# Shaping a minibinder for a Shewanella YagK/YfjJ protein

Let's begin with a tyrosine. It sits on a helix of our target, a Shewanella YagK/YfjJ domain-containing protein, and a 64-residue minibinder gathers side chains around its ring.

The target: MAKNFIDQFFNMLSHYKRVHVIRFDLHQRDYNPDNSRMTKFIRRLKKRLIAKYKLIRIGYCWVREQDTAAAQHYHYVLFLDQRVVNYPHKVLSIIAEVWQQMAGFSYTPKHCYYNVTRDDYLTMLKVVYRISYFAKVKGKGNRPPQTKDYSTSRIRYKS

The starting binder: VDEEELRELMIRWVELIMEGPEENQKEIIELLEKIAKMMGKPDPKLPKELLEEIKEHFKKPEEE

Computed backbone of the complex, before any changes:
């Protein structure tokens, strides 16, 4: 899990010298045993972001926080071309709109973004630590057997 | 910079932190120093300062 998240971050850096990283949470009112709503959410979000920003690649990772049968929530990270998106506010508004239209609510944690360049190893390490911490806090064994804990984009390393 | 080596060092660094930042403090600092030198930006204070931020994070309630 953590390795897959780190791979998506580095693969985005292979395409872009500067990457904008956005951290947010998605909450929902009702429990769902599967994660099919995340497939719909990311498809709708990508459509909106591509239309607004003309993005070529959108990197993402999410992990489900597993509670009892109560409603789950999702920890999310986006990786975007910083030359196009260098500040998170409009993207976070779009995220909130898309998820609210799906009867959810979003939450923006403290320190919700990073601007990372390839030569800025300190910010890289902070991002790598932050996304690995999400992997550590994933489900504690109360999820249904078929439920996947996480997903990522499939950005390939630039060859 | 060898991007493959850098990636592997950062993965190892994460693994050590996930195992326990207190128990693995020496190796964590050594890896940070190696990464900084590899990037051409050695700063003897910087790896130690980052480790203290990580330790504080583990003492606090889970934050998002």
């Amino acid at each position: 899990m953590a390795k897959n998240f780190i791979d998506q971050f580095f693969n985005m850096l292979s395409h872009y010298k500067r990457v904008h990283v956005i951290r947010f949470d998605l909450h929902q009112r009702d429990y769902n045993p599967d994660n099919s709503r995340m497939t719909k959410f990311i498809r709708r979000l990508k459509k909106r972001l591509i239309a607004k920003y003309k993005l070529i690649r959108i990197g993402y990772c999410w992990v489900r926080e597993q509670d009892t049968a109560a409603a789950q929530h999702y920890h999310y990270v986006l990786f975007l071309d910083q030359r196009v998106v260098n500040y998170p506010h409009k993207v976070l508004s779009i995220i909130a709109e898309v998820w609210q239209q799906m009867a959810g609510f979003s939450y923006t944690p403290k320190h919700c973004y990073y601007n990372v360049t390839r030569d800025d190893y300190l910010t890289m390490l902070k991002v790598v630590y932050r996304i690995s911490y999400f992997a550590k806090v994933k489900g504690k064994g109360n999820r249904p057997p078929q439920t996947k804990d996480y997903s990522t984009s499939r950005i390939r390393y630039k060859s | 910079v060898d991007e493959e080596e850098l990636r592997e060092l950062m993965i190892r660094w994460v693994e050590l932190i996930m195992e326990g930042p207190e128990e693995n403090q020496k190796e964590i600092i050594e890896l940070l120093e190696k990464i900084a030198k590899m990037m051409g930006k050695p700063d003897p204070k910087l790896p130690k300062e980052l480790l203290e931020e990580i330790k504080e994070h583990f003492k606090k309630p889970e934050e998002e």

That tyrosine is the target's Tyr121, met by the binder's second helix and the following loop. The binder's first helix lies across target Phe10, Leu125 and Val128, and its third reaches Leu125 and Tyr129.

Every structure here, and every verdict on binding, is computed rather than measured. Each design mutates the baseline, the best binder so far, which changes only when I say so.

## M10L

First we examine M10L, which diminishes predicted binding. In the first helix, binder Met10 lies against target Phe10, Met124 and Leu125. Leucine keeps Phe10 but trades the others for Val128, and the binder's contacts with target Asp119 disappear. Methionine's longer, flexible chain probably fits better.

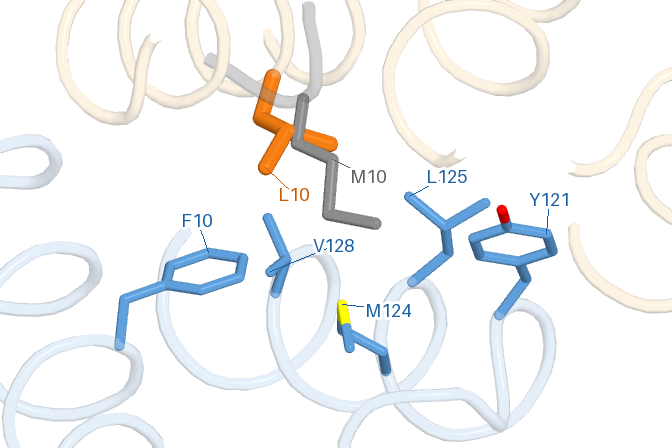
M10L near target Phe10, Met124, Leu125 and Val128, with the old side chain gray, the new one orange and target residues blue. Only one of the repeated predictions is pictured each time, with dashes for its possible hydrogen bonds; the text follows the consensus of the predictions, so the two can differ.

## I11N+K41A

Predicted binding for I11N+K41A is far weaker than for the baseline. Binder Ile11 normally touches target Lys3 and Ile6, while loop residue Lys41 rests on target Tyr121 and hydrogen-bonds to Asp119's backbone. The variant has no reliable placement, and we cannot apportion blame.

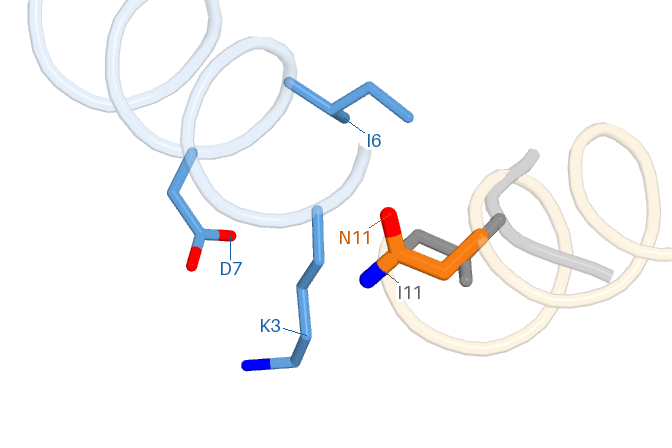
I11N beside target Lys3, Ile6 and Asp7.

## V14T+I54L

V14T+I54L gives roughly unchanged predicted affinity. Threonine, shaped much like valine, keeps target Val128 and swaps Ser132 for Tyr129. In the third helix, binder residue 54 moves from Tyr129 to target Lys126. These conservative changes seem merely to redistribute the packing.

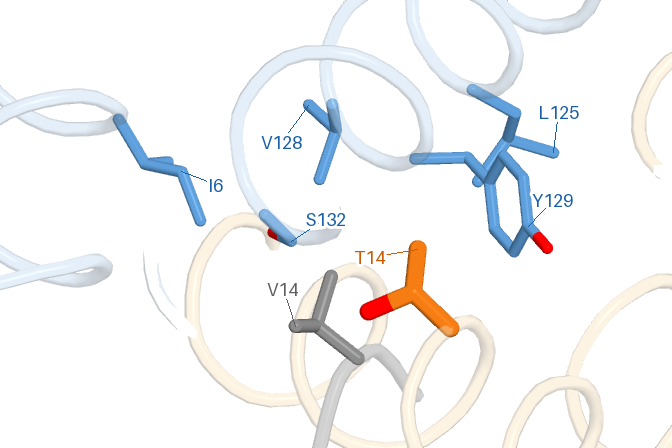
V14T with target Val128, Tyr129 and Ser132.

## I35E+K41M

When I35E+K41M is modeled, the complex is greatly destabilized, and its arrangement becomes uncertain. Both original side chains lean on target Tyr121. Glutamate brings charge to a hydrophobic contact and methionine removes lysine's amine, so either could be responsible.

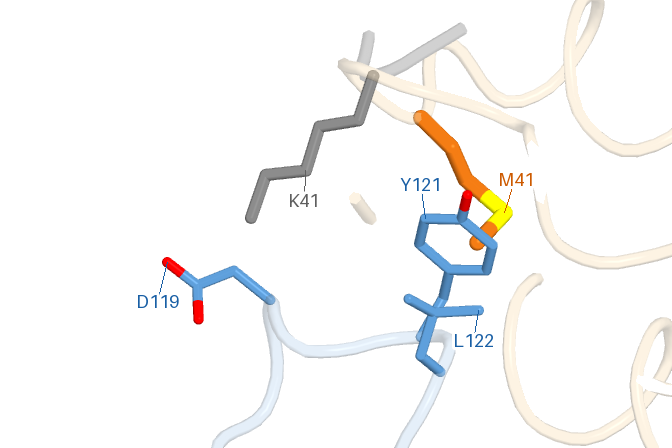
K41M, overlaid on the earlier pose, near target Asp119, Tyr121 and Leu122.

## A36V

Now consider A36V, which weakens predicted binding. Binder Ala36, in the second helix, sits against target Tyr121. Valine's branching may crowd the ring, although the variant's geometry is too uncertain to confirm that.

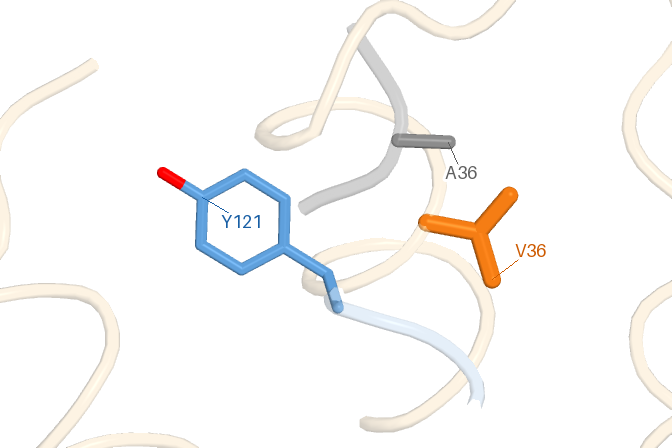
A36V next to target Tyr121.

## V14Y+F58D

Computed binding for V14Y+F58D falls far below the baseline, with no dependable pose. Binder Val14 nestles against target Val128 and Ser132, where tyrosine may be too large. But aspartate also replaces a loop ring that grazes target Tyr129, so the cause stays open.

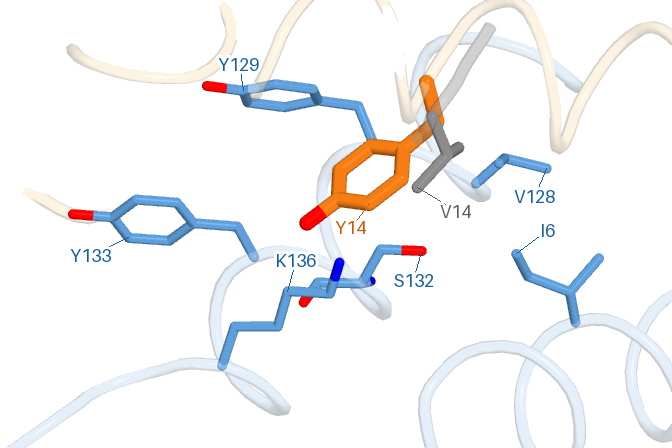
V14Y among target Val128, Tyr129, Ser132 and Tyr133.

## R7D

R7D brings a large loss of predicted affinity. Binder Arg7, in the first helix, forms a salt bridge with target Asp7, hydrogen-bonds to Asn11 and lies against Phe10. The variant docks unconvincingly, plausibly because aspartate puts a negative charge opposite another.

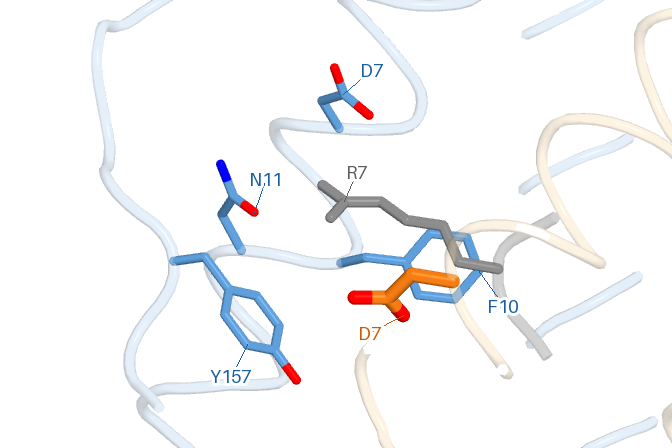
R7D facing target Asp7, Phe10 and Asn11.

## R7A+M39L

Modeling R7A+M39L leaves the complex much less stable. Alanine cannot form the salt bridge, and leucine reshapes a second-helix side chain that touches target Asp119 and Tyr121. With no trustworthy structure, we cannot separate these effects.

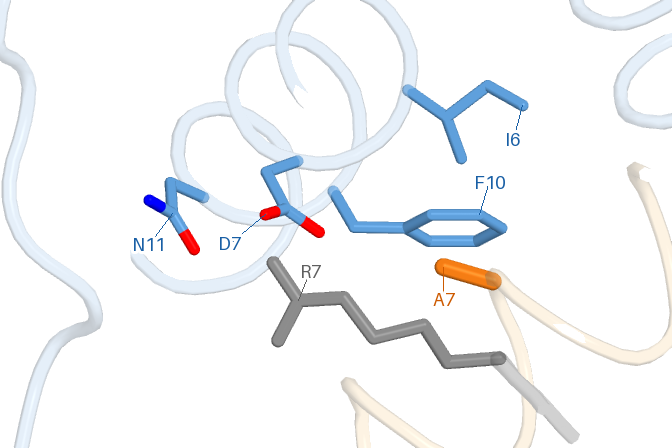
R7A near target Asp7, Phe10 and Asn11.

## R7W

Next is R7W, which reduces predicted binding. Tryptophan offers a broad surface for target Phe10 but no charge for Asp7, and its placement is unresolved. All the replacements so far suggest that arginine's positive charge matters here.

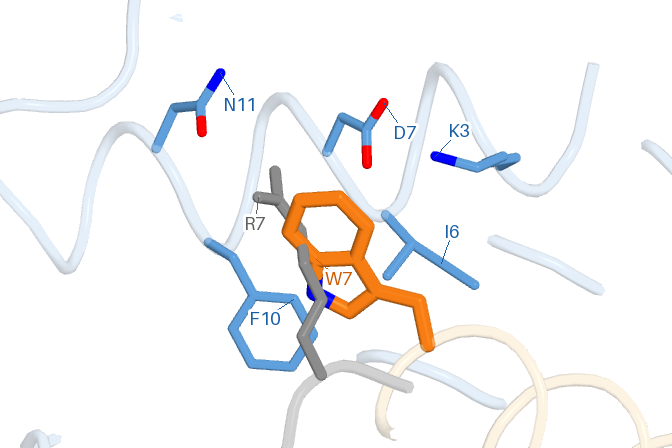
R7W beside target Asp7, Phe10 and Asn11.

## V14L+L50Y

Predicted binding for V14L+L50Y is lower than the baseline's. Binder residue 14 gives up target Val128 for Tyr129. In the third helix, Tyr50 retains target Leu125, touches Leu122 and hydrogen-bonds to its backbone, while binder Lys41 loses its hydrogen bond. Added contacts need not mean a better fit.

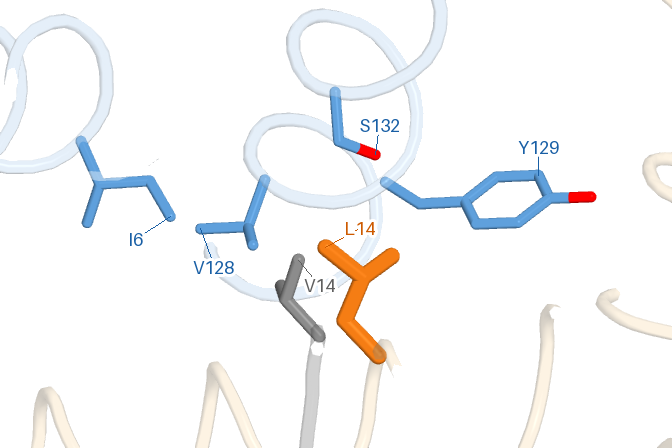
V14L with target Val128, Tyr129 and Ser132.

## I11V+L32K

I11V+L32K yields a steep drop in predicted affinity and no credible pose. Valine shortens the side chain facing target Lys3 and Ile6. Binder Leu32 only brushes target Leu125, so lysine there might instead disturb the binder's own core. Neither mutation is isolated.

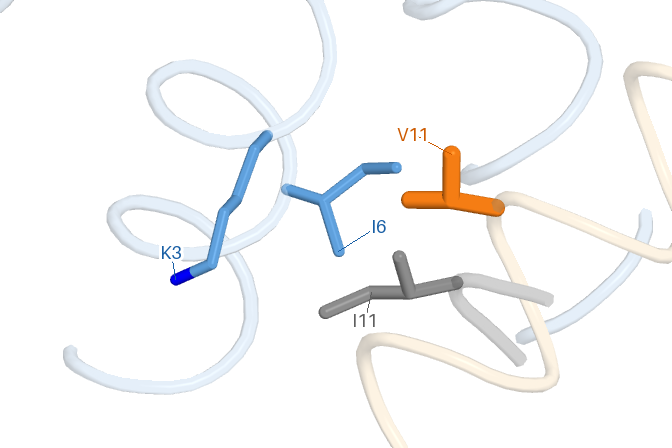
I11V opposite target Lys3 and Ile6.

## H57L

When H57L is modeled, the complex is about as stable as before. Binder His57, in the third helix, scarcely reaches target Tyr129. Leucine finds target Lys126, but binder Lys41's hydrogen bond goes, perhaps offsetting any benefit.

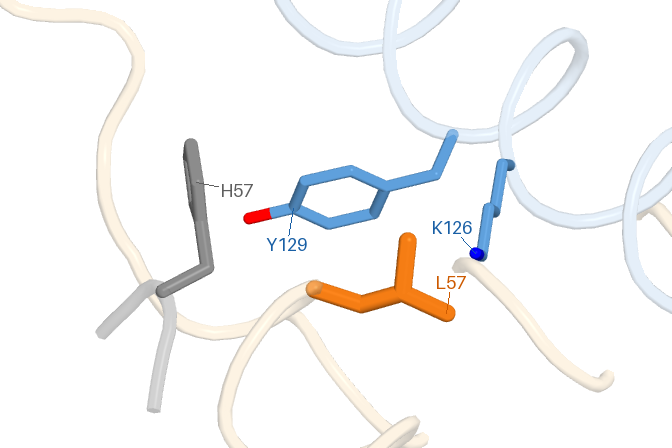
H57L near target Lys126 and Tyr129, with the old binder overlaid on the new pose.

## H57M

Here we examine H57M, and predicted binding is essentially unaffected. Methionine settles against target Tyr129, and binder Ile35 picks up target Leu125. Position 57 appears tolerant, with little to gain from these hydrophobic replacements.

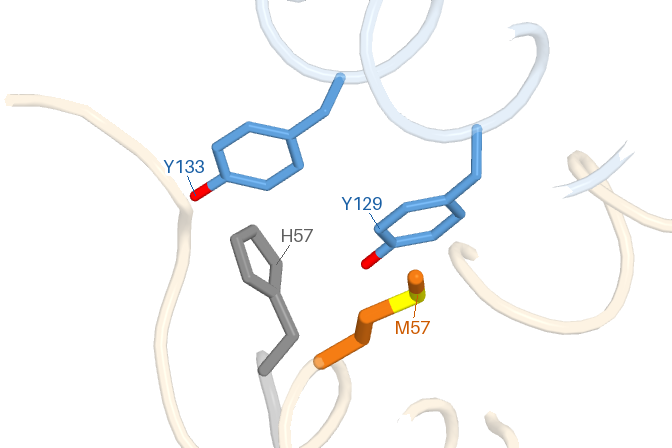
H57M beside target Tyr129 and Tyr133.

## I11Q

Computed binding for I11Q is about level with the baseline. Glutamine touches target Lys3 and Ile6 just as isoleucine does, so a polar tip is acceptable. The earlier asparagine and valine may have been too short, or their partner mutations may explain those losses.

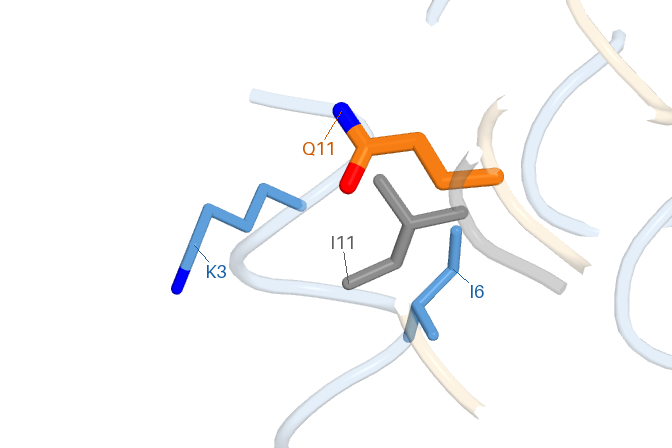
I11Q against target Lys3 and Ile6.

## I35Q+F58Y

I35Q+F58Y shows a loss of predicted affinity and an uncertain pose. Glutamine makes the contact with target Tyr121 more polar, while tyrosine adds a hydroxyl to the binder's loop near target Tyr129. This design alone cannot tell us which matters.

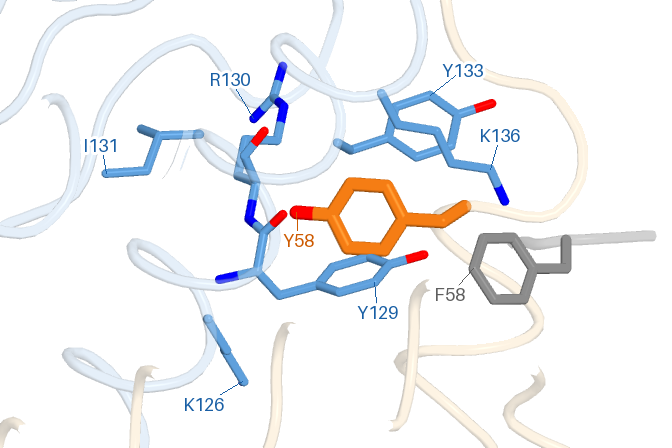
F58Y, overlaid on the earlier pose, near target Tyr129, Arg130 and Tyr133.

## E3L+W13F

When E3L+W13F is modeled, the complex is greatly stabilized, and this becomes our baseline. Binder Glu3 had a hydrogen bond to target Tyr157; leucine instead packs against target Phe10, Leu13, Ser14 and Arg118. Binder Phe13, smaller than tryptophan, keeps target Leu125 and reaches Val128.

Elsewhere, binder Leu6 gains target Met124 and binder Met18 gains target Ala135, while Arg7 and Lys41 lose their hydrogen bonds. Better hydrophobic seating of the first helix probably outweighs those losses, though the credit belongs to the pair.

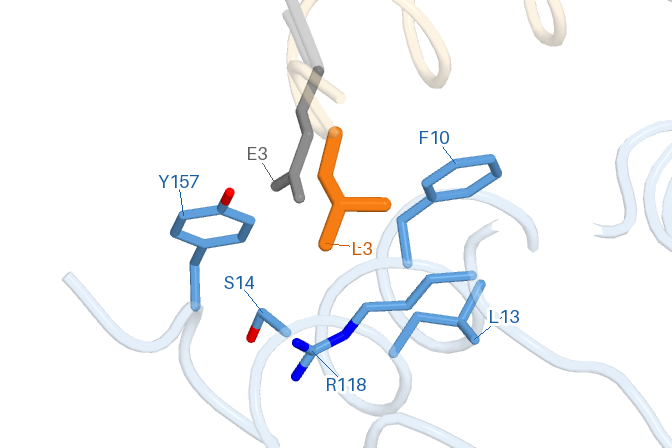
E3L with target Phe10, Leu13, Ser14, Arg118 and Tyr157.

## M39R

On that baseline we examine M39R, which diminishes predicted binding. You might expect a salt bridge with target Asp119, yet arginine loses that contact and keeps only Tyr121. Binder Met18 gains target Ser132, apparently without compensating. Methionine seems the better fit.

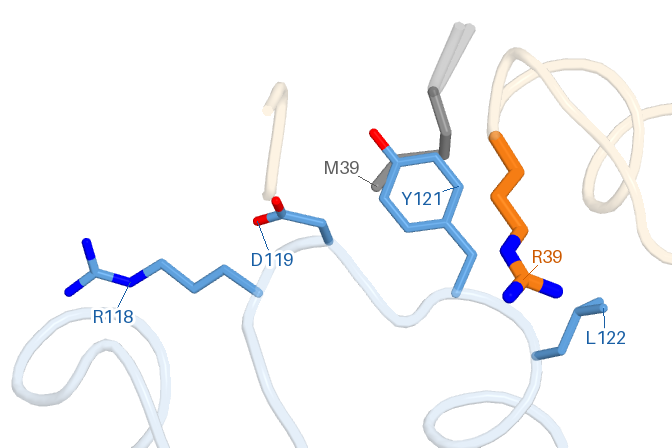
M39R near target Arg118, Asp119 and Tyr121.

## F58Y

Predicted binding for F58Y alone is higher than for the baseline, so we carry it forward. The ring moves from target Tyr129 to Arg130 and Tyr133, and binder Lys55 now lies against Tyr129. Tyrosine may suit these partly polar neighbors. That casts suspicion on I35Q in the earlier pair, although the background differed.

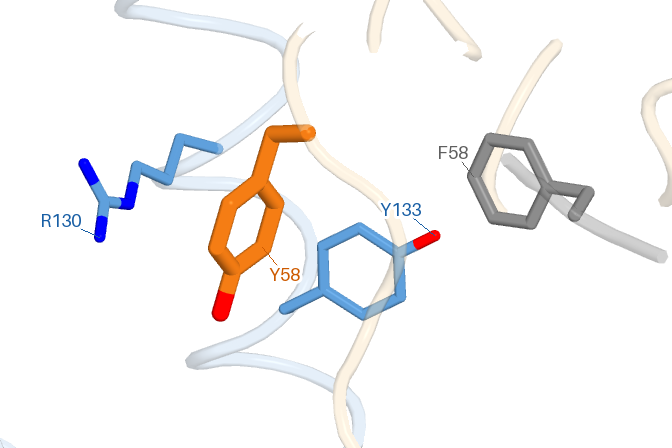
F58Y with target Arg130 and Tyr133, the old binder overlaid on the new pose.

## P61F

P61F leaves predicted affinity about even, so the baseline stands. Loop residue Pro61 has no lasting target contact, whereas phenylalanine reaches target Lys110, His111 and Arg130. Binder Glu53 and Glu62 gain contacts too, but binder Phe13 loses target Val128 and Tyr129, and Met18 loses Ala135. The changes seem to cancel.

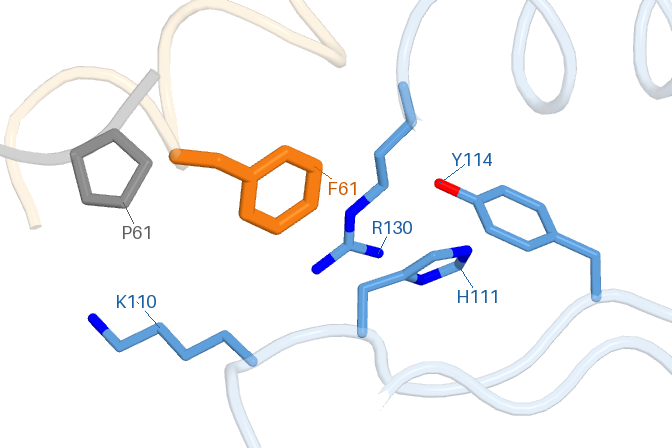
P61F among target Lys110, His111 and Arg130.

## The whole complex

The best design carries E3L+W13F+F58Y. Its interface is confidently modeled, and its predicted binding is far stronger than the starting binder's.

Its sequence: VDLEELRELMIRFVELIMEGPEENQKEIIELLEKIAKMMGKPDPKLPKELLEEIKEHYKKPEEE

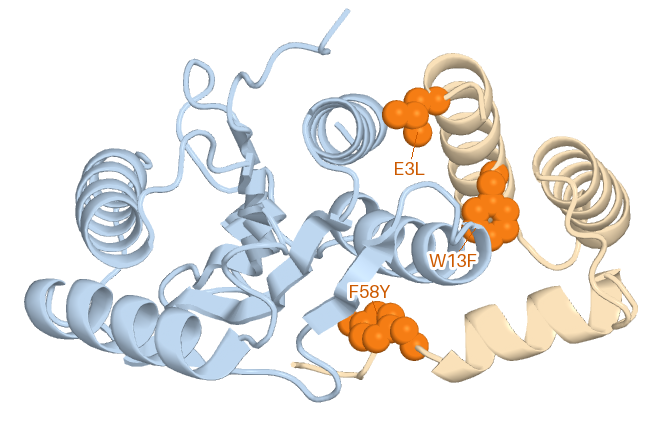
The final complex, target pale blue and binder pale orange, with the mutated side chains as orange spheres.

## What the target wants

The predictions favor a hydrophobic first helix across target Phe10, Met124, Leu125 and Val128. That means binder Leu3 and Phe13 together, flexible Met10, and probably a compact residue at 14. Keep binder Arg7 for target Asp7; aspartate and tryptophan both fare worse.

Around target Tyr121, the models prefer small Ala36 and uncharged Met39 on the binder. Ile35 and Lys41, the latter now salt-bridged to target Asp119, look worth keeping, though neither was changed alone. Binder Tyr58 suits target Arg130 and Tyr133, while position 11 accepts glutamine and position 57 allows some variety.

Above all, the predictions argue against crowding the tyrosine we began with, removing the charge that faces target Asp7, or adding outlying contacts at the expense of the first helix.